The target was a DUF3244 domain-containing protein from a Flavobacteriaceae bacterium.

Target sequence: MKKLLLIGFIFFAVISSGFSKSGLTIPVNQTFILGELNAKNYSAEFANVSEFKVLITIQSKTSAQILNELELQPNQKIKLFISKDEIAYFKNDNEQVVKVSLDLNKGVEGMRYIKEK

Starting antibody Fv, with heavy (HC) and light (LC) chains each numbered sequentially: VH: EVQLQESGPSLVKPSQTLSLTCSVTGDSVSSSWWSWIRKFPGNKLEYMGYIRTDGSAVYHPSLKSRISITRDTSKNQHYLQLSSVTTEDTATYYCANSSLTYWGEGTLVTVSA VL: DIVLTQSPATLSVTPGDSVSLSCRASQSVRGLLHWYQQKSHESPRLLIKYVSQRDSGIPSRFSGSGSGTDFTLSINSVETEDFGMYFCQQSFTPLRTFGGGTKLEIK

Co-folded model of the target and the binder:
Amino acid sequence: MKKLLLIGFIFFAVISSGFSKSGLTIPVNQTFILGELNAKNYSAEFANVSEFKVLITIQSKTSAQILNELELQPNQKIKLFISKDEIAYFKNDNEQVVKVSLDLNKGVEGMRYIKEK
Amino acid sequence: EVQLQESGPSLVKPSQTLSLTCSVTGDSVSSSWWSWIRKFPGNKLEYMGYIRTDGSAVYHPSLKSRISITRDTSKNQHYLQLSSVTTEDTATYYCANSSLTYWGEGTLVTVSA
Amino acid sequence: DIVLTQSPATLSVTPGDSVSLSCRASQSVRGLLHWYQQKSHESPRLLIKYVSQRDSGIPSRFSGSGSGTDFTLSINSVETEDFGMYFCQQSFTPLRTFGGGTKLEIK
């Protein structure tokens, strides 16, 4: 856990936390973080309700290893099973805001945004 | 709608470099990730690698020393180079988007003396 | 690499039969399992994404099921245009892998 390394700045308040359904707006050059402080396995359904792709990265909390990365295409819906030992990142590197619908099977701790660079 | 088309030589000699072009229409090469896949005789599919929007690429470990995936955003194309080919590289080569929902028509490349 | 093992390698059927094709993963892919059809001289066509979601335009006679490591593609009442190769594919790791395929052939 030590090397969060990161570099991001913590700027915006989490739009929602610990609830089953929400809508997210991800500003230009920002990343939404899901499950950073979560202690339970969960499932999440993500729907990209915008016209621009969203980059998804799944990272191990303990090793910081990137376990998966994929693009969530416009109007695409996917369901992921995410471990308590994993963090999900949703990156907007487009020149427009993107919107994602998030449907969780339980409350998830550690939702926040970071700004790139 | 996204369309992809492979082009390049159909015959390559052993030890040479195989070079293929994927031309993309209906999407910008710079705004999406792109993949190369090949199908061997006998119907085995191998995911070769992909290129991200920032131009960095990820390669299958078995090909890492011989493969290069690059792009030219002004031509809206991305490219596969595979060096030091042998007859075992004979396959149909496909380009595709990252989610593997749009595929090119495929191009057969035969490696033969 | 995650190995996907498909069975049977070949399945011979008469149009109108219902069939099931199996895909087994060497480790859990957590529902990131997809099915493709490839007919002779064509590129692969996505049929089912995320275990059970039909892609746009795919007939309802195709359905998918399974979880963890064991997945099934079902074709209810096979039609003549359904003959060809079927591949499963996992997207749980950045470098995707494909199963070895099942050939669906007429009788």

All structures and rankings were computed predictions, and none was confirmed by experiment.

## Design 1

LC P94M and R96Y, both in CDR-L3, ranked about level with the starting design, which remained the baseline. M94 packed against target N68 and E69 as proline had, but no longer against L67. Y96 lost the arginine's hydrogen bond to target N68, a loss tolerated in this pairing.

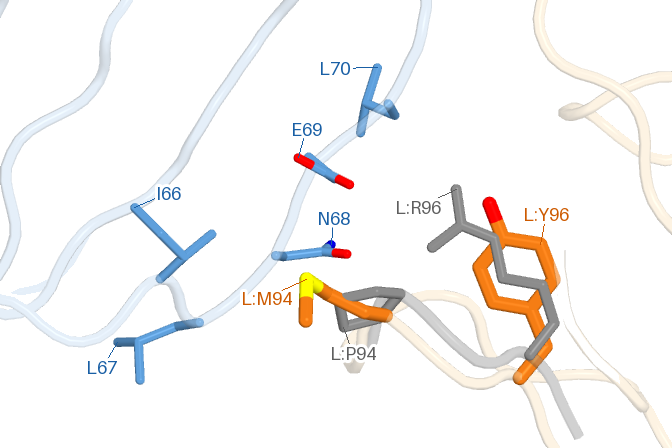
LC P94M and R96Y beside target I66 to L70, with old side chains in gray, new ones in orange and target residues in blue. Only one of the repeated predictions is pictured each time, with dashes for its possible hydrogen bonds; a bond that most other predictions lack is treated as absent in the text.

## Design 2

With LC R30S in CDR-L1 and LC R96H, the design ranked far lower and was discarded. R30 had formed a salt bridge with target E86, packed against F81 and hydrogen-bonded to its backbone. Serine has neither the reach nor the charge to replace it, but no reliable complex was predicted, and the two substitutions could not be separated.

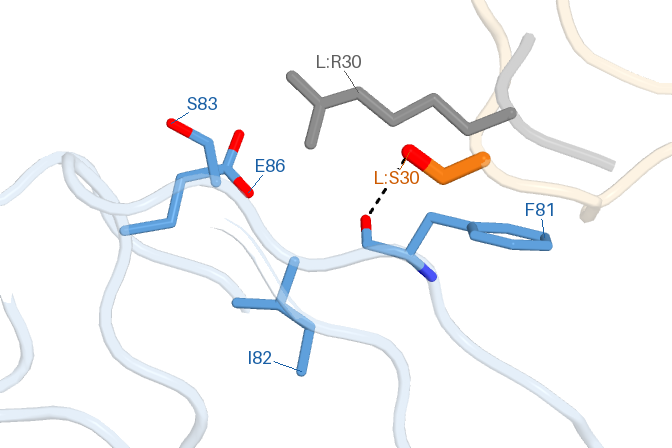
LC R30S with target F81, I82, S83 and E86.

## Design 3

HC S98N in CDR-H3 and LC R30T ranked far below the baseline, which was kept. The binder's placement was again uncertain. Threonine could not supply the salt bridge to target E86, and the larger asparagine may have disturbed the hydrogen bond from S98 to target E71.

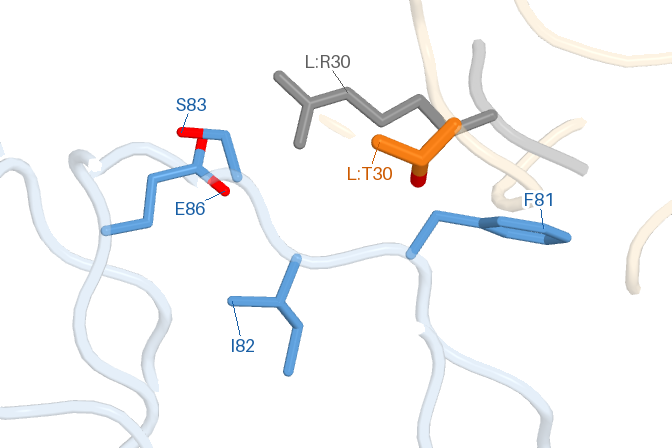
LC R30T with target F81, I82, S83 and E86.

## Design 4

Combining HC S32E in CDR-H1 with LC R96H gave a lower rank, and neither was retained. The binder docked differently. S32 had only brushed target K53 and E71, whereas E32 hydrogen-bonded to N105 and formed a salt bridge with K106. H96 lost the bond to target N68 and grazed K79. A carboxylate near acidic E71 may have disfavored the original orientation.

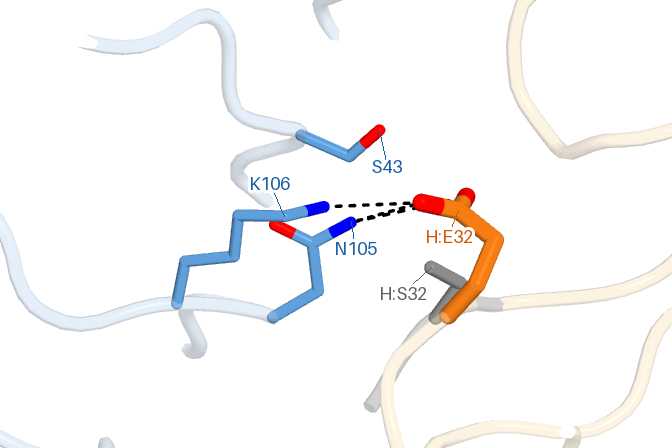
HC S32E with target S43, N105 and K106, the old binder superimposed on the new pose.

## Design 5

LC S91D and F92H in CDR-L3 left the rank essentially unchanged, so the baseline stood. Both positions still hydrogen-bonded to target N68 through their own backbone, which may explain why different side chains were accepted. LC L32 shifted from target L80 to I78, and LC R96 lost its bond to N68.

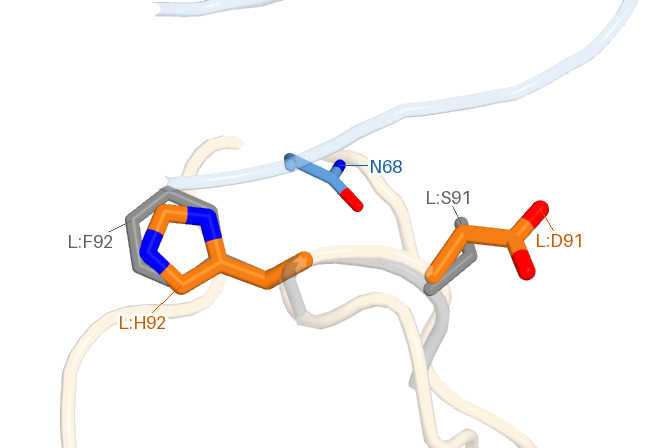
LC S91D and F92H with target N68.

## Design 6

HC S32T in CDR-H1 and HC S99D in CDR-H3 ranked alongside the baseline and were not adopted. T32 gained a hydrogen bond to target E71, while D99, at a previously unengaged position, made marginal contact with Q73 and Q76. Gains elsewhere included a bond from HC S98 to target Q73, but LC R96 lost its bond to N68, possibly offsetting them.

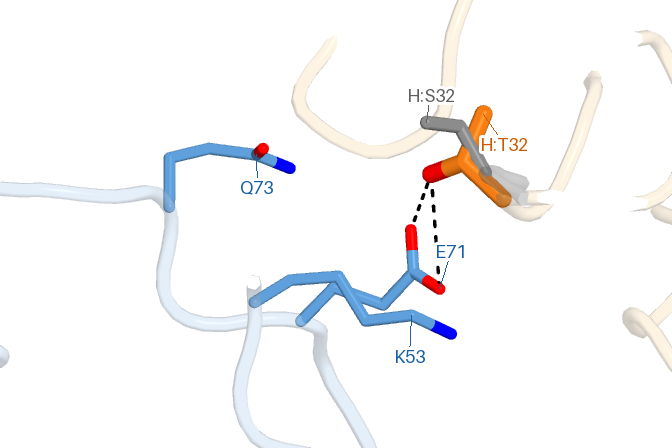
HC S32T with target K53, E71 and Q73.

## Design 7

Pairing HC S32T with LC L32F in CDR-L1 made no appreciable difference to the rank, and the baseline stayed. T32 again bonded to target E71. The larger phenylalanine kept the leucine's packing on target L80 and also reached L70. LC K49 and Y50 engaged target Q76, while LC P94 lost L67. The added contacts brought no clear predicted benefit.

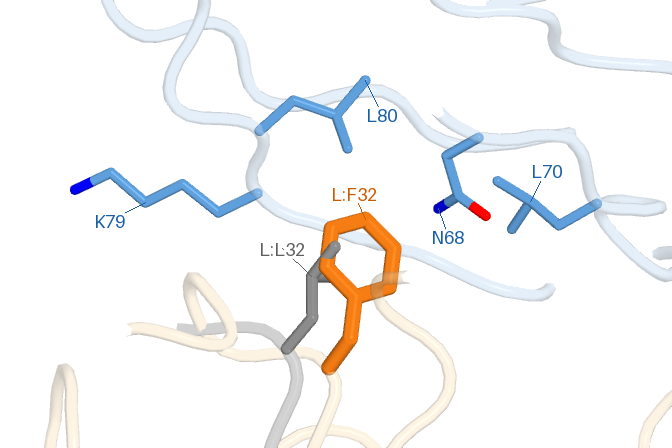
LC L32F with target N68, L70, K79 and L80.

## Design 8

The design carrying HC Y50F in CDR-H2 and LC L32V ranked far lower and was dropped. It yielded no dependable structure. Phenylalanine lacks the hydroxyl through which Y50 could bond to target E69, and valine may be too short to reach target L80. Either could have contributed.

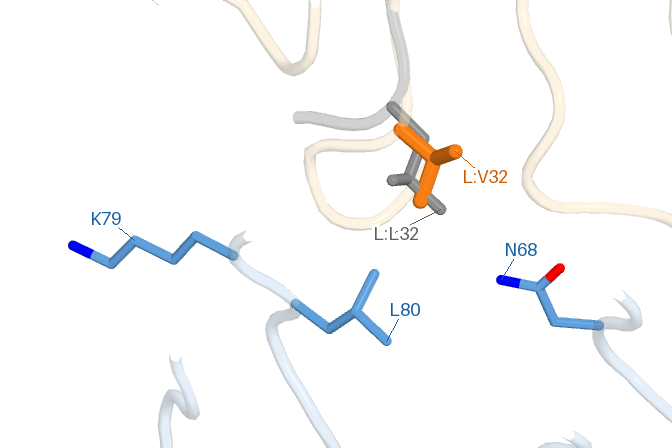
LC L32V with target N68, K79 and L80.

## Design 9

HC Y50I with LC T93E in CDR-L3 also ranked far lower, leaving the baseline in place. No orientation was predicted with confidence. Isoleucine removed both the ring and the hydroxyl that had met target E69, and glutamate added charge where T93 had lightly contacted L67 and N68. With design 8, this suggested that the tyrosine's hydrogen bond mattered.

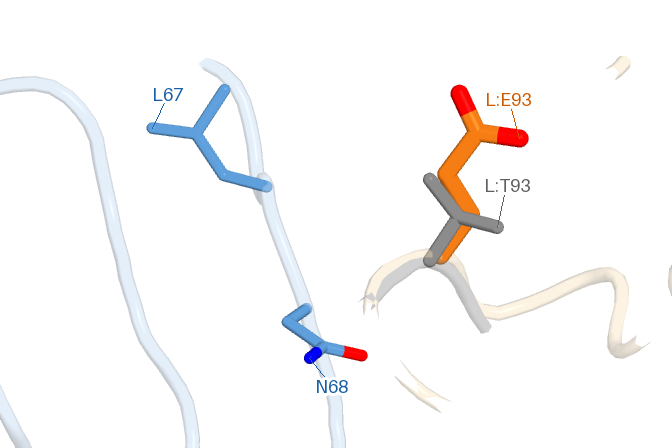
LC T93E with target L67 and N68.

## Design 10

LC F92N and P94R in CDR-L3 ranked higher and became the baseline. R94 kept the packing on target N68 and E69, gave up L67, and bonded to N68 through its backbone NH, a donor that proline lacks. N92 lost the backbone bond that F92 had made to N68. LC K49 and Y50 engaged target Q76, and LC R30 stopped packing on F81. The new donor may have helped, but methionine had offered one without benefit in design 1, and neither substitution was tested alone.

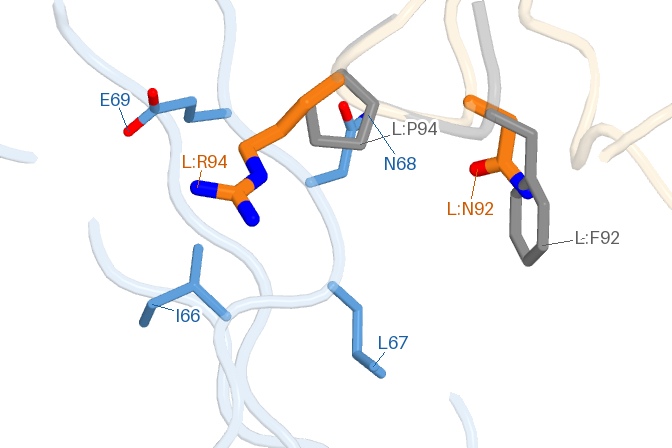
LC P94R and F92N with target I66, L67, N68 and E69.

## Design 11

Introducing LC S91T and N92L produced a far lower rank, and both were rejected. T91 kept its backbone bond to target N68, and L92 regained one. However, LC K49 and Q53 lost their bonds to target Q76, while HC D27 and S32 engaged K53. The binder may have tilted toward its HC side, although the contacts did not fully explain so large a drop.

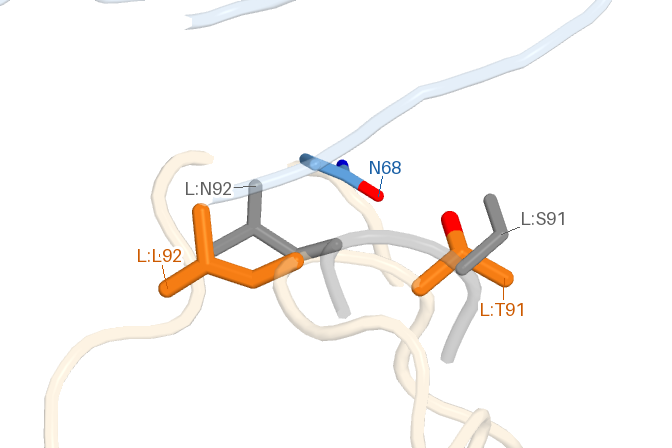
LC S91T and N92L with target N68.

## Design 12

LC R30D with LC Q53D in CDR-L2 ranked far below the baseline and went no further. The predicted complex was unreliable. D30 would put a negative charge where arginine had paired with target E86, and D53 lacked the amide side chain that had bonded to Q76 and the K77 backbone. Every replacement of R30 had coincided with a large drop, though always alongside another substitution.

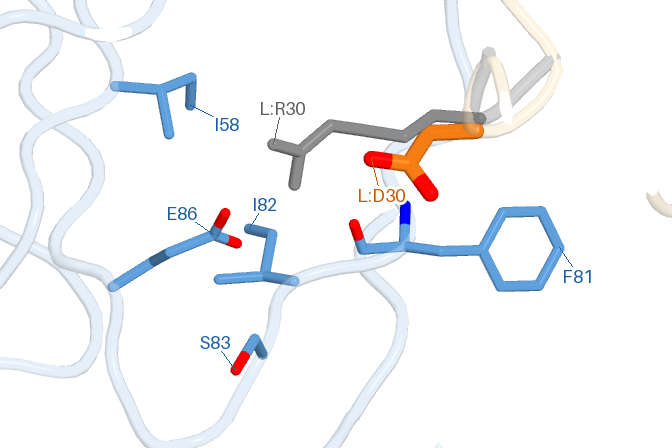
LC R30D with target I58, F81, I82, S83 and E86, the variant superimposed on the earlier design's pose.

## Design 13

HC S32T and W33F in CDR-H1 together ranked higher, giving a new baseline. T32 bonded to target E71 and packed against K53. F33 kept the tryptophan's packing on target L55 and E69 but lost its contacts with L70 and E71. LC L32 reached target L70, and HC Y50 stopped packing on E69. Because S32T had brought no gain in designs 6 and 7, the smaller ring may have let the loop settle better, alone or jointly with threonine.

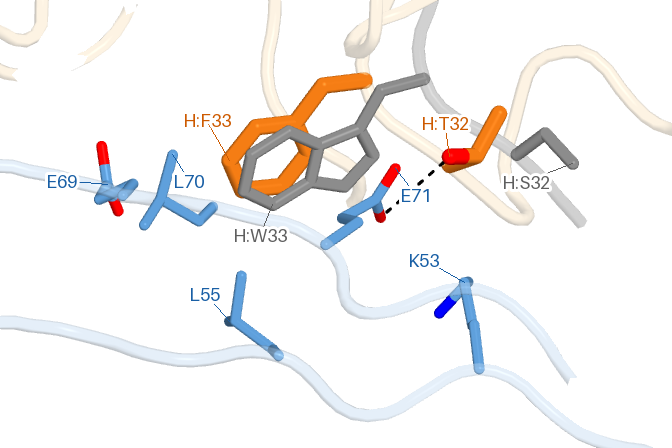
HC S32T and W33F with target K53, L55, E69, L70 and E71.

## Design 14

Adding HC V58Y in CDR-H2 and LC G31I in CDR-L1 ranked higher, and both were carried forward. Position 58 made no persistent target contact before or after. I31 packed against hydrophobic target L80, which glycine had not reached. Hydrogen bonds also appeared from the HC F33 backbone to target E71, from HC T53 to D93, and between the backbones of LC R94 and target L67. The isoleucine packing was the more direct explanation, but an indirect effect of Y58 remained possible.

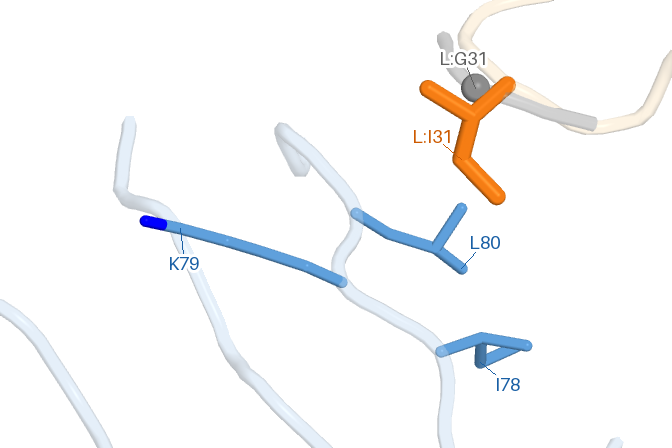
LC G31I with target I78, K79 and L80.

## Design 15

LC T93N and R96Q in CDR-L3 ranked lower and were not kept. N93, like threonine, only skimmed target L67 and N68. The shorter, neutral Q96 lost the arginine's bonds to target N68 and the E69 backbone, and LC R94 lost its backbone bond to N68. A looser hold on this strand was the likely cause, although design 1 had tolerated losing R96 in an earlier background.

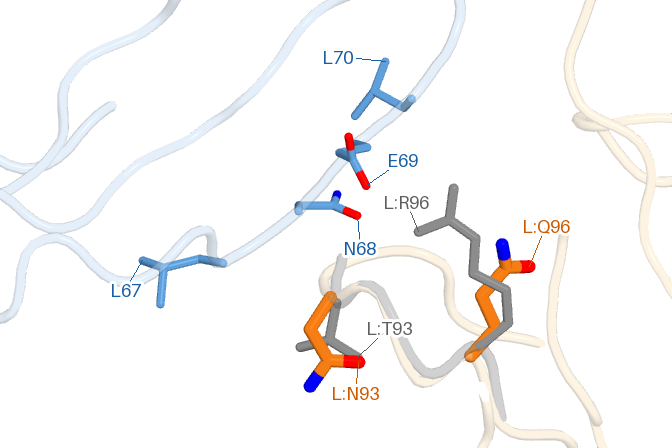
LC T93N and R96Q with target L67, N68, E69 and L70.

## Design 16

With LC I31P and T93N, the design ranked lower, and the baseline was unchanged. P31 lost the packing on target L80 and only grazed K79 and F81, while position 93 stayed peripheral. LC R30 packed against target F81 but lost its bond to that backbone. The bonds from HC T53 to target D93 and from LC R94 to N68 also disappeared. Proline's rigid ring may have reshaped CDR-L1.

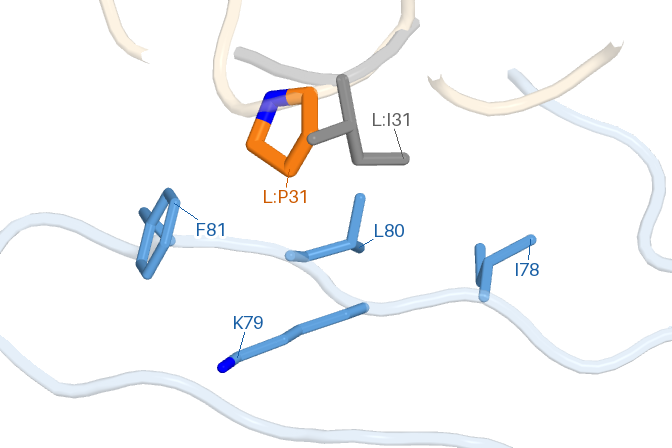
LC I31P with target I78, K79, L80 and F81.

## Design 17

HC F33R combined with LC I31P ranked far lower and was set aside. R33 formed a salt bridge with target E71 and bonded to the L70 backbone, but lost the packing on L55. P31 contacted target F81 instead of L80, and the hydrogen bonds lost in design 16 were lost again. The steeper drop suggested that a salt bridge did not make up for an aromatic ring against L55.

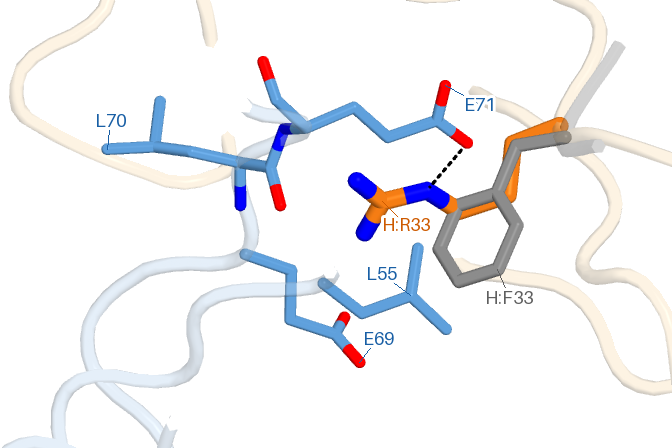
HC F33R with target L55, E69, L70 and E71.

## Final design

Design 14 was the best overall, ranking far higher than the start with a confidently predicted interface. It carried HC S32T, W33F and V58Y, and LC G31I, F92N and P94R.

Final sequence: VH: EVQLQESGPSLVKPSQTLSLTCSVTGDSVSSTFWSWIRKFPGNKLEYMGYIRTDGSAYYHPSLKSRISITRDTSKNQHYLQLSSVTTEDTATYYCANSSLTYWGEGTLVTVSA VL: DIVLTQSPATLSVTPGDSVSLSCRASQSVRILLHWYQQKSHESPRLLIKYVSQRDSGIPSRFSGSGSGTDFTLSINSVETEDFGMYFCQQSNTRLRTFGGGTKLEIK

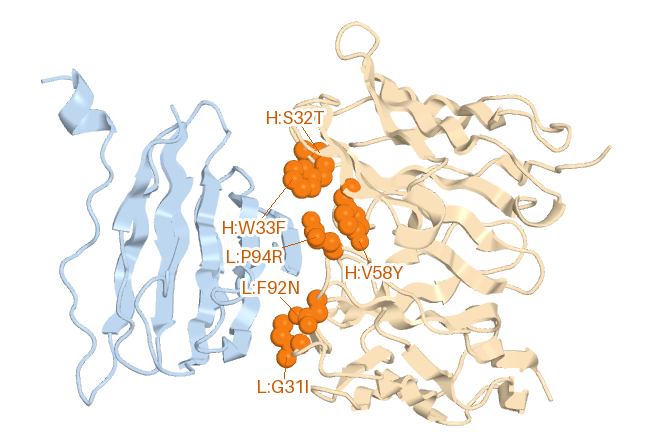
The final complex, with the target in pale blue, the binder in pale orange and side chains that differ from the start as orange spheres.

## What the predictions favor

The predictions favored a binder that hydrogen-bonded along target I66 to E71 and covered the neighboring hydrophobic residues, although paired substitutions left individual contributions uncertain. On the HC, this meant tyrosine at 50 and arginine at 52 against target E69, small hydroxyl side chains at 32 and 98 against E71, and an aromatic ring at 33, preferably phenylalanine, against L55.

On the LC, the preferred pattern was arginine at 30 for target E86 and the F81 backbone, isoleucine at 31 and leucine or phenylalanine at 32 for L80, and K49, Y50 and Q53 along target Q76 to I78. In CDR-L3, the backbone at 91, 92 and 94 bonded to target N68, supported by arginines at 94 and 96.

The predictions argued against replacing LC R30 or HC Y50, and against proline at LC 31, glutamate at HC 32, arginine at HC 33, or threonine and leucine together at LC 91 and 92. New salt bridges did not raise the rank when established packing or the binder's orientation was lost.